User: The target is a SnoaL-like domain-containing protein from Gammaproteobacteria: MLAKHNNSTYKQHNRNLPDKMTGLVGFLQEFVEDYPEYSYDVKRILVDGDFVIFHSHATLFKDDRGNGQKGMNIIDTWKVENGHIVEHWDSIQALDGFMRFYSQVSGGTIRNDNGVF

The starting antibody Fv is: VH: DVQLQESGPSLVKPSQTLSLTCSVTGDSRTSRFFSWIRKFPGNRLEYMGYVFLRRSTQYNPSLKSRISITRDTSKNQYYLDLNSVTTEDTATYYCANLDFDYWGQGTLVTVSA VL: DIVLTQSPATLSVTPGNSVSLSCRASQSVDEYLHWYQQKSHESPRLLIKFTNERVSGIPSRFSGSGSGTDFTLSINSVETEDFGMYFCQQLDPFHNTFGGGTKLEIK

In silico complex, binder last:
């Protein structure tokens, strides 16, 4: 998924993540260390011009996989230019109480200034 | 199946650093996100901050210049350091998980000369 | 900061009667308001999450309602084990705050 990018031109629009691809990769590395059973189950992929959209079900624990009342409903939008990922947006719906608390506790921290649109 | 236990000194002198440990035992598959909360005399609760992942922290702005919350993943322990304490930092200190359904028993810390 | 104002500060009630505890936020917290009970020498116990979702194991006599800035914890037919402190909380790392508490005591 993140195999092609140019860190200097990549913009992160999730305000809770550090900008640039190094910010996203660093977050994901730490996240998987704490949640080794993390699963990102792609439900559909949509392509329109330079944009690729993933609609996915993400779960933190193996026993939650396939359970639509657990984890997160995620939309990830990627923009690709000249074979490189250059921008990312997301929208995340929490599906259980654990993820709803996470969203409330962590959602106030602004780590980049690129805007959410 | 998860237990949290606070530990550390019960008495600290003004201007010193208060250092507390939260030890997590049992199956902790539900969270790697832990918060510190304190209760003052007179029953006022104050959220102090959290640590998540290796270095993702957020601190109460009123404490930001004095507080540090860290973790040691090998020991499954979480630490609170509060610098330059005064008698107004006398409180019972708690650690809790992300959704606040597991709390430690609390440890009373008195700041007194 | 978002200030949560709880009223009354102390509420005296005869067991068997019903009561309502108020929590008012200085600005909207949507439905993200939680209620705790704390008895003497115990840690806080989460009762109601997200305004009206009772935590597993909490008796049905406890219920929550409200939205935005005005929230209520209701206890129908208070039992002797219900006496103690009650706190509301809203969650935001920069604005995570608790109310000042309501003491529920025997009349």

Where do they meet?

Advisor: Mainly along two helical stretches of the target, F27 to D34 and G97 to G108, and at loop residues such as Y35 and F61. Numbering runs sequentially along each chain. All structures and effects here are computed, and none is confirmed by experiment.

User: What does light-chain P93S do? The proline grazes target Q104, V105, S106 and G108.

Advisor: The modelled interface deteriorates sharply, and the mutant has no reliable placement. Proline restricts the backbone, so it may hold CDR-L3 in shape in this parent sequence.

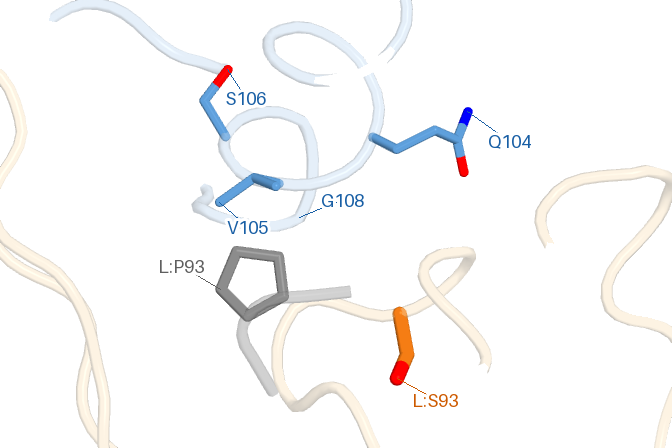
Light-chain P93S, overlaid on the parent's pose near target Q104, V105, S106 and G108, with the old side chain gray, the new orange and target residues blue. Only one of the repeated predictions is pictured each time, with dashes for its possible hydrogen bonds; the text goes by what most predictions agree on, which may be fewer bonds.

User: What about heavy-chain S31V, L53F, D99H and F100P together?

Advisor: Heavy-chain S31 has no steady contact, L53 lies against target F27, E30, F31 and D34, and D99 and F100 meet target F101. This mutant is predicted to bind far more weakly. Its pose is uncertain, and no single edit can be blamed.

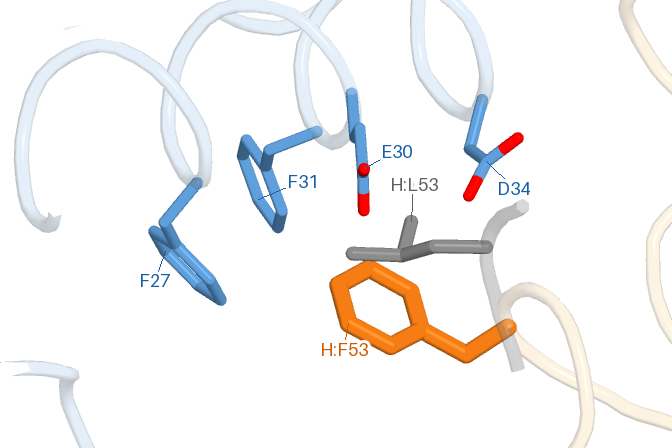
Heavy-chain L53F beside target F27, E30, F31 and D34.

User: And light-chain P93N, at the proline skimming target Q104?

Advisor: The modelled interaction gets much weaker, with no dependable pose. Like serine, asparagine may leave this version of the loop too flexible.

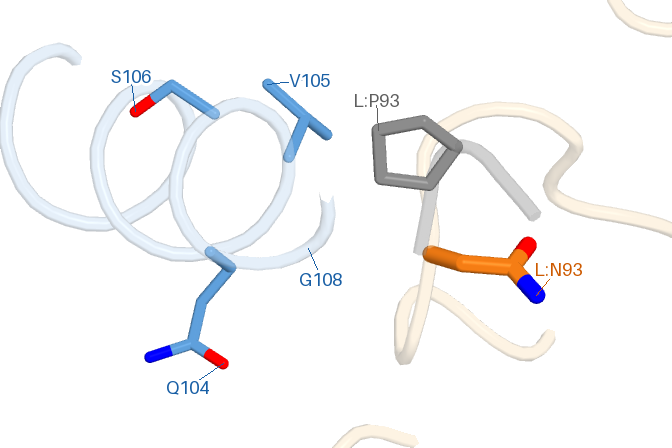
Light-chain P93N near target Q104, V105, S106 and G108.

User: Heavy-chain R55 forms a salt bridge with target E30. How does R55H fare?

Advisor: The modelled interface deteriorates. Histidine still touches and hydrogen-bonds to E30, but it is mostly neutral, and losing the charge pair probably matters.

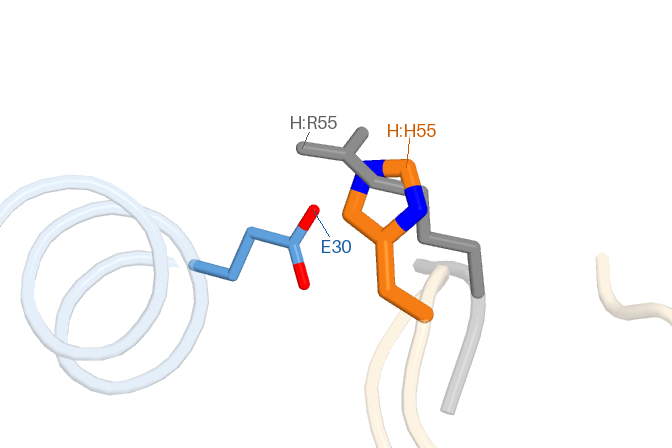
Heavy-chain R55H with target E30.

User: Heavy-chain L98 sits among target F98, F101, Y102 and V105. What happens with L98F?

Advisor: Predicted binding is far weaker, and the model cannot settle on a pose. A rigid ring may fit poorly among those hydrophobic side chains.

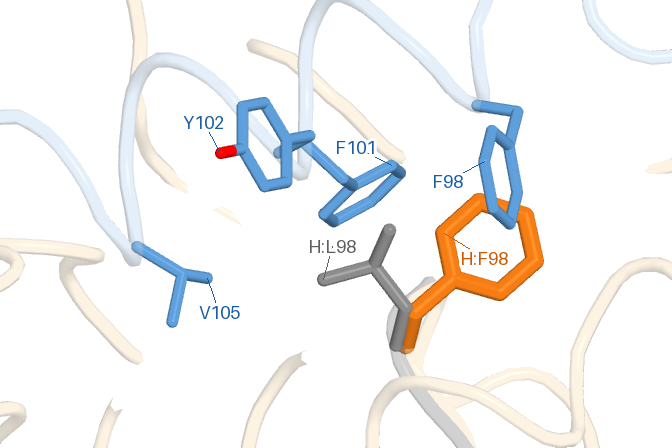
Heavy-chain L98F, overlaid on the parent's pose among target F98, F101, Y102 and V105.

User: And light-chain F50L, where the ring rests against target R100 and F101?

Advisor: Here the modelled interface deteriorates greatly, leaving the placement unclear. Leucine is hydrophobic too, but lacks the flat face that probably suits an arginine and an aromatic neighbour.

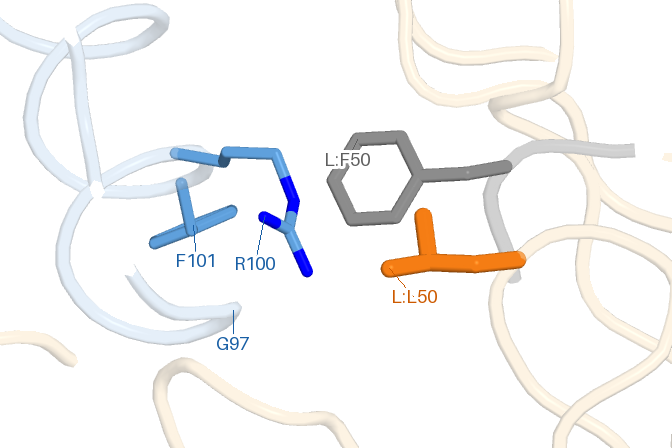
Light-chain F50L near target G97, R100 and F101.

User: What does heavy-chain R55Y do to the arginine's pairing with target E30?

Advisor: The modelled interaction gets weaker. Tyrosine instead meets target F27 and makes a backbone hydrogen bond with R111, which apparently does not replace the salt bridge.

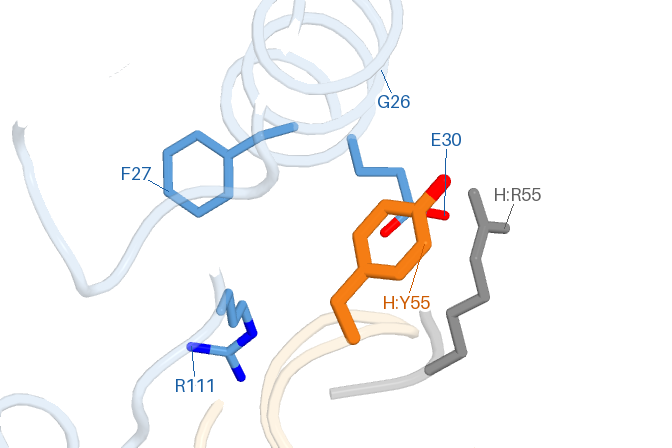
Heavy-chain R55Y near target F27, E30 and R111, with the old binder overlaid on the new pose.

User: Suppose heavy-chain L98M comes with light-chain E31D, L91N and P93N?

Advisor: Heavy-chain L98 contacts target F98, F101, Y102 and V105. Light-chain E31 has no steady partner, L91 meets target F101, Q104 and V105, and P93 brushes the helix end.

The modelled interface improves, and this mutant becomes the parent sequence. Methionine keeps leucine's partners, light-chain D31 forms a salt bridge with target R100, and both asparagines touch only lightly. Heavy-chain Y50 gains a hydrogen bond to the target's V105 backbone, while heavy-chain F52 trades target F31 and Y35 for V105 and S106. No edit can take the credit alone, and P93N, harmful by itself, is tolerated in this company.

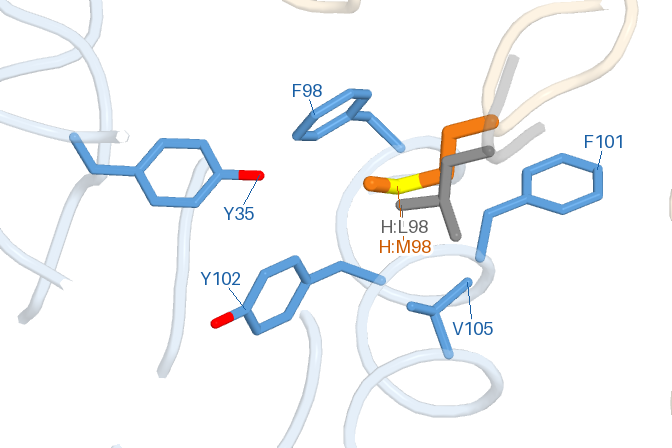
Heavy-chain L98M among target Y35, F98, F101, Y102 and V105.

User: Light-chain D92 only brushes target Q104. What about D92S?

Advisor: It is predicted to bind more tightly, so the edit joins the parent sequence. Serine also just grazes Q104, but light-chain F94 gains a backbone hydrogen bond with that residue. A small, neutral side chain may let the loop settle better.

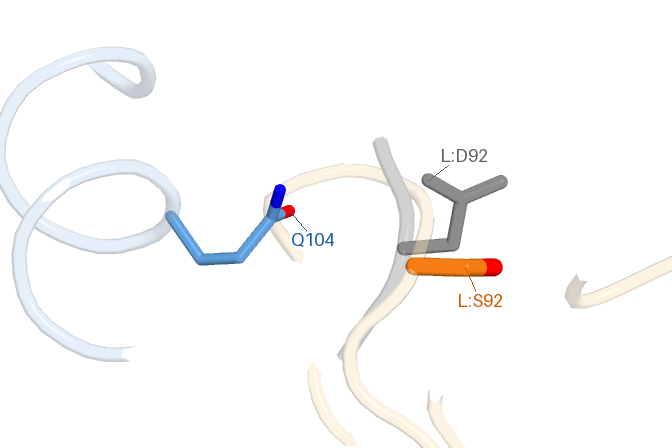
Light-chain D92S beside target Q104.

User: Light-chain F94 has that bond and lies against target Q104, G107 and G108. How does F94N do?

Advisor: The modelled interaction gets weaker. Asparagine touches G108 and hydrogen-bonds to its backbone, but loses Q104 and G107. Glycines leave the backbone exposed, and a broad ring probably covers it better.

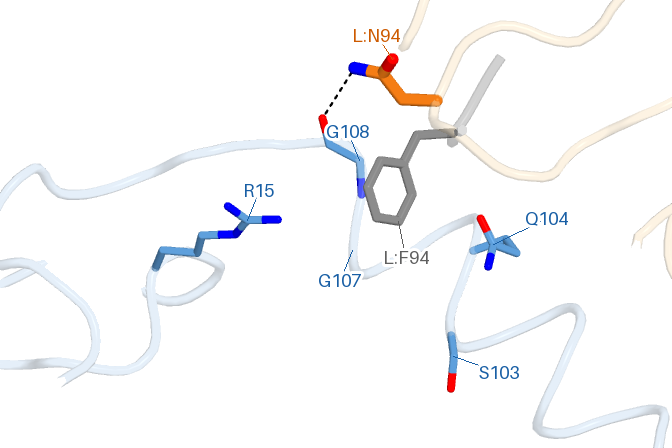
Light-chain F94N near target Q104, G107 and G108.

User: And light-chain F94L, replacing the same ring?

Advisor: The modelled interface deteriorates. Leucine reaches only target G108, suggesting that shape matters here as well as hydrophobicity.

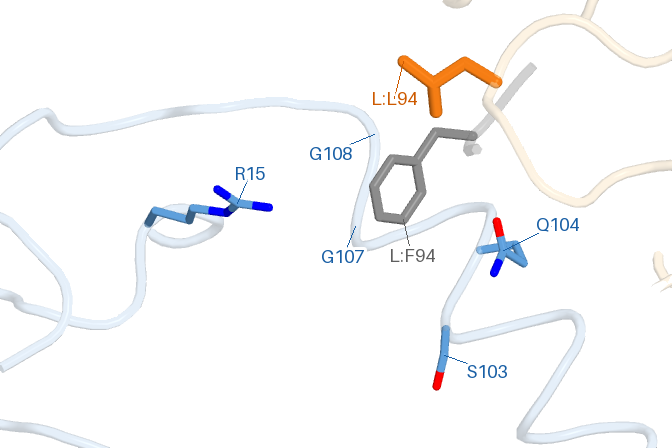
Light-chain F94L near target Q104, G107 and G108.

User: What if heavy-chain L53E and S56N accompany light-chain N91K and F94W?

Advisor: Heavy-chain L53 contacts target F27, E30 and D34, while S56 touches target T109 and hydrogen-bonds to R111. Light-chain N91 skims target F101 and Q104, and F94 covers Q104, G107 and G108.

The mutant is predicted to bind much more weakly. The glutamate hydrogen-bonds to target Y35 but sits near the like-charged D34. The asparagine loses the R111 bond, the lysine leans on F101, and the tryptophan finds no steady contact. Repulsion and lost packing are both plausible causes, but the edits cannot be separated.

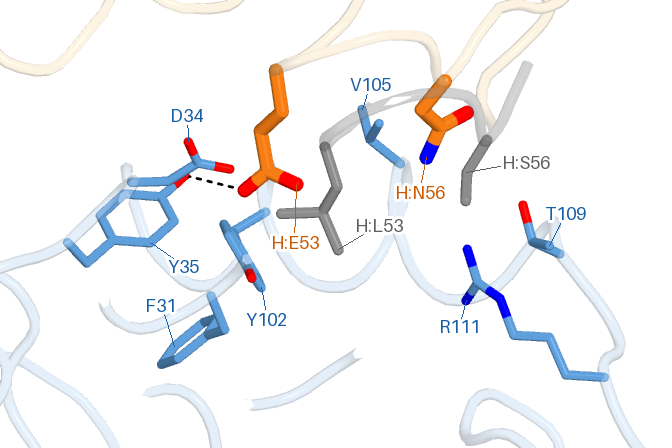
Heavy-chain L53E and S56N near target D34, Y35, T109 and R111.

User: Light-chain F50 now meets target G97, R100 and F101. What does F50I do?

Advisor: The modelled interaction gets far weaker, with no trustworthy pose. As with leucine, the missing aromatic face is the likely reason.

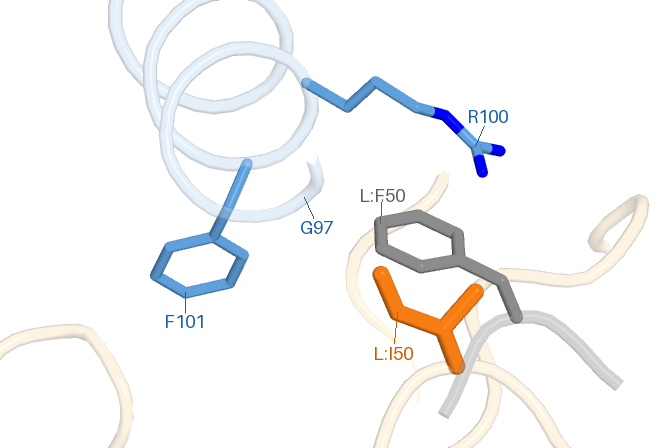
Light-chain F50I near target G97, R100 and F101.

User: And heavy-chain F52Q, at the ring touching target Y102, V105 and S106?

Advisor: The modelled interface deteriorates badly. Glutamine hydrogen-bonds to target Y35 but gives up that packing, and heavy-chain R54, S56 and Q58 lose hydrogen bonds. The ring probably seats the whole CDR-H2 loop.

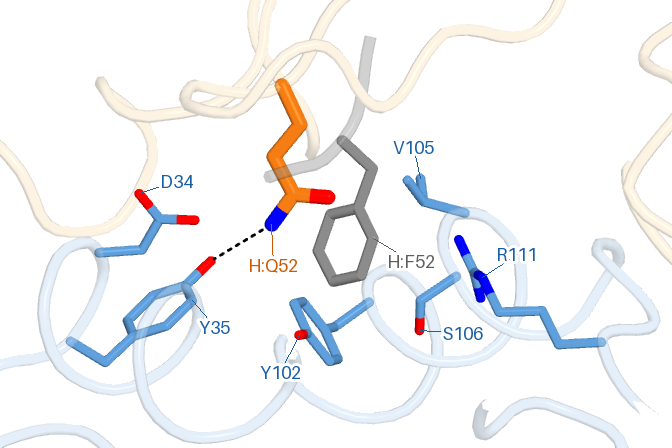
Heavy-chain F52Q near target Y35, Y102, V105 and S106.

User: Heavy-chain R54 has a salt bridge with target E33 and a backbone hydrogen bond with E30. What about R54L?

Advisor: Predicted binding is about the same, and the parent sequence stays. Leucine keeps the backbone bond and nestles against target F27 and R111, perhaps offsetting the lost salt bridge.

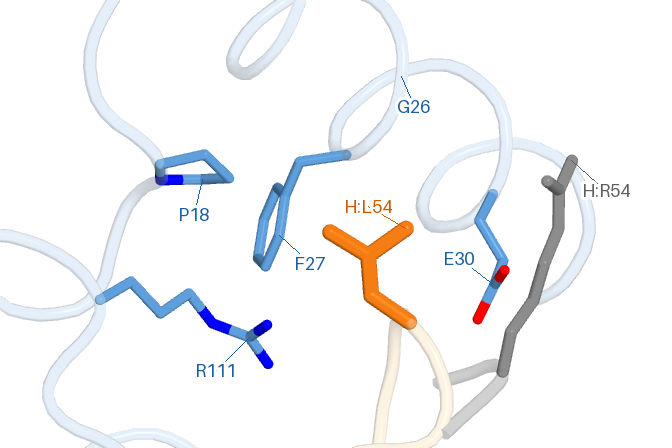
Heavy-chain R54L near target F27, E30 and R111, with the old binder overlaid on the new pose.

User: Heavy-chain R29 lies against target F61 and pairs with D64. How does R29K fare?

Advisor: The modelled interaction gets weaker. Lysine keeps both contacts, so they do not explain the result, though heavy-chain R54 loses its backbone bond with target E30.

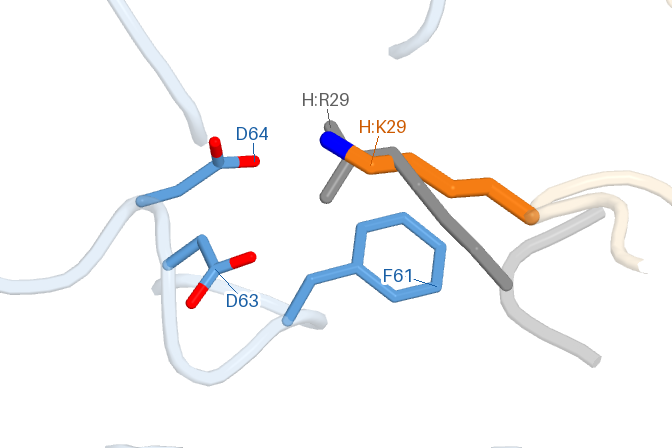
Heavy-chain R29K near target F61 and D64.

User: What about heavy-chain M98Y, amid target F98, F101, Y102 and V105?

Advisor: That mutant is predicted to bind far more weakly. Tyrosine keeps only F101 and V105, and hydrogen bonds elsewhere disappear. Like phenylalanine, it is probably too bulky and rigid here.

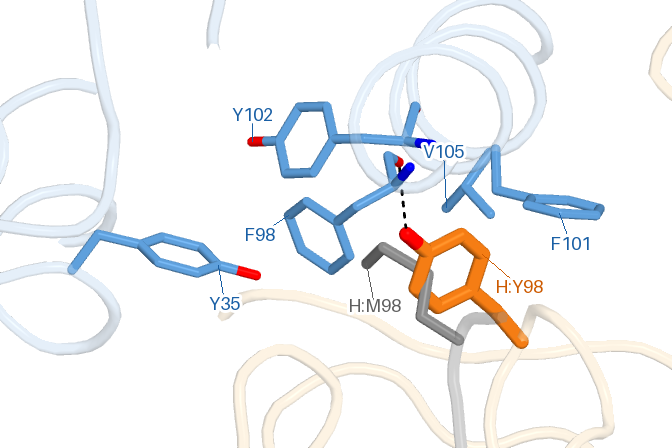
Heavy-chain M98Y among target F98, F101, Y102 and V105.

User: Heavy-chain F34 has no steady contact with the target. What does F34V do?

Advisor: The modelled interface improves, and the edit is kept. Valine makes no steady contact either, so contacts offer no explanation. An indirect effect on CDR-H1's shape is possible.

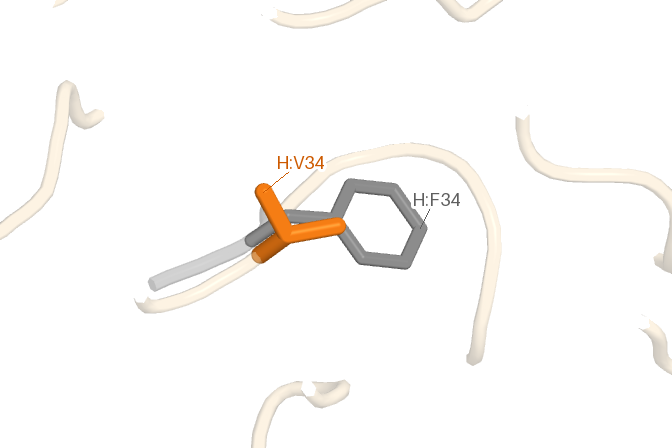
Heavy-chain F34V, with no target residue close enough to be drawn.

User: Which design is best overall?

Advisor: That last mutant, which carries heavy-chain F34V and L98M with light-chain E31D, L91N, D92S and P93N. It is predicted to bind far more tightly than the start, with a confidently modelled interface.

Its sequence is: VH: DVQLQESGPSLVKPSQTLSLTCSVTGDSRTSRFVSWIRKFPGNRLEYMGYVFLRRSTQYNPSLKSRISITRDTSKNQYYLDLNSVTTEDTATYYCANMDFDYWGQGTLVTVSA VL: DIVLTQSPATLSVTPGNSVSLSCRASQSVDDYLHWYQQKSHESPRLLIKFTNERVSGIPSRFSGSGSGTDFTLSINSVETEDFGMYFCQQNSNFHNTFGGGTKLEIK

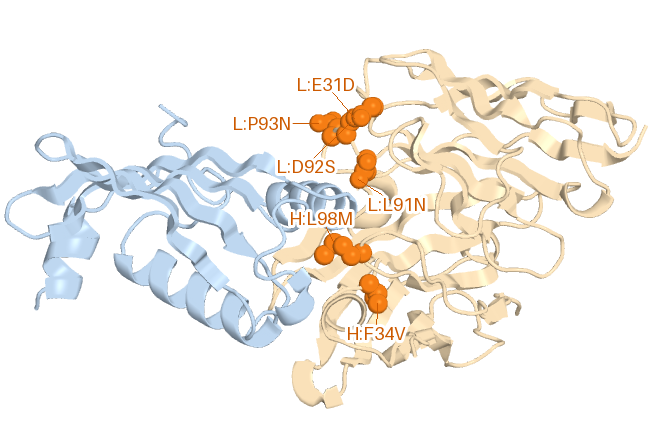
The final complex, with the target pale blue, the binder pale orange and side chains that differ from the start as orange spheres.

User: So what does this target want from a binder?

Advisor: The predictions favor close hydrophobic packing around target F98, F101, Y102 and V105. That means a non-aromatic side chain such as methionine at heavy-chain 98, with phenylalanines at heavy-chain 52, light-chain 50 and light-chain 94. Heavy-chain Y50, S56 and Q58 add hydrogen bonds, and serine is preferred to aspartate at light-chain 92.

Around that patch, the best model pairs opposite charges: light-chain D31 with target R100, heavy-chain R29 with target D64, and heavy-chain R71 with target D34. Heavy-chain 54 accepts arginine or leucine. Arginine is favored at heavy-chain 55, although it has no steady contact in the final model.

The predictions argue against rings at heavy-chain 98, against smaller replacements for those phenylalanines, and against changing light-chain P93 alone in the starting loop. More tentatively, they discourage an acidic side chain beside target D34.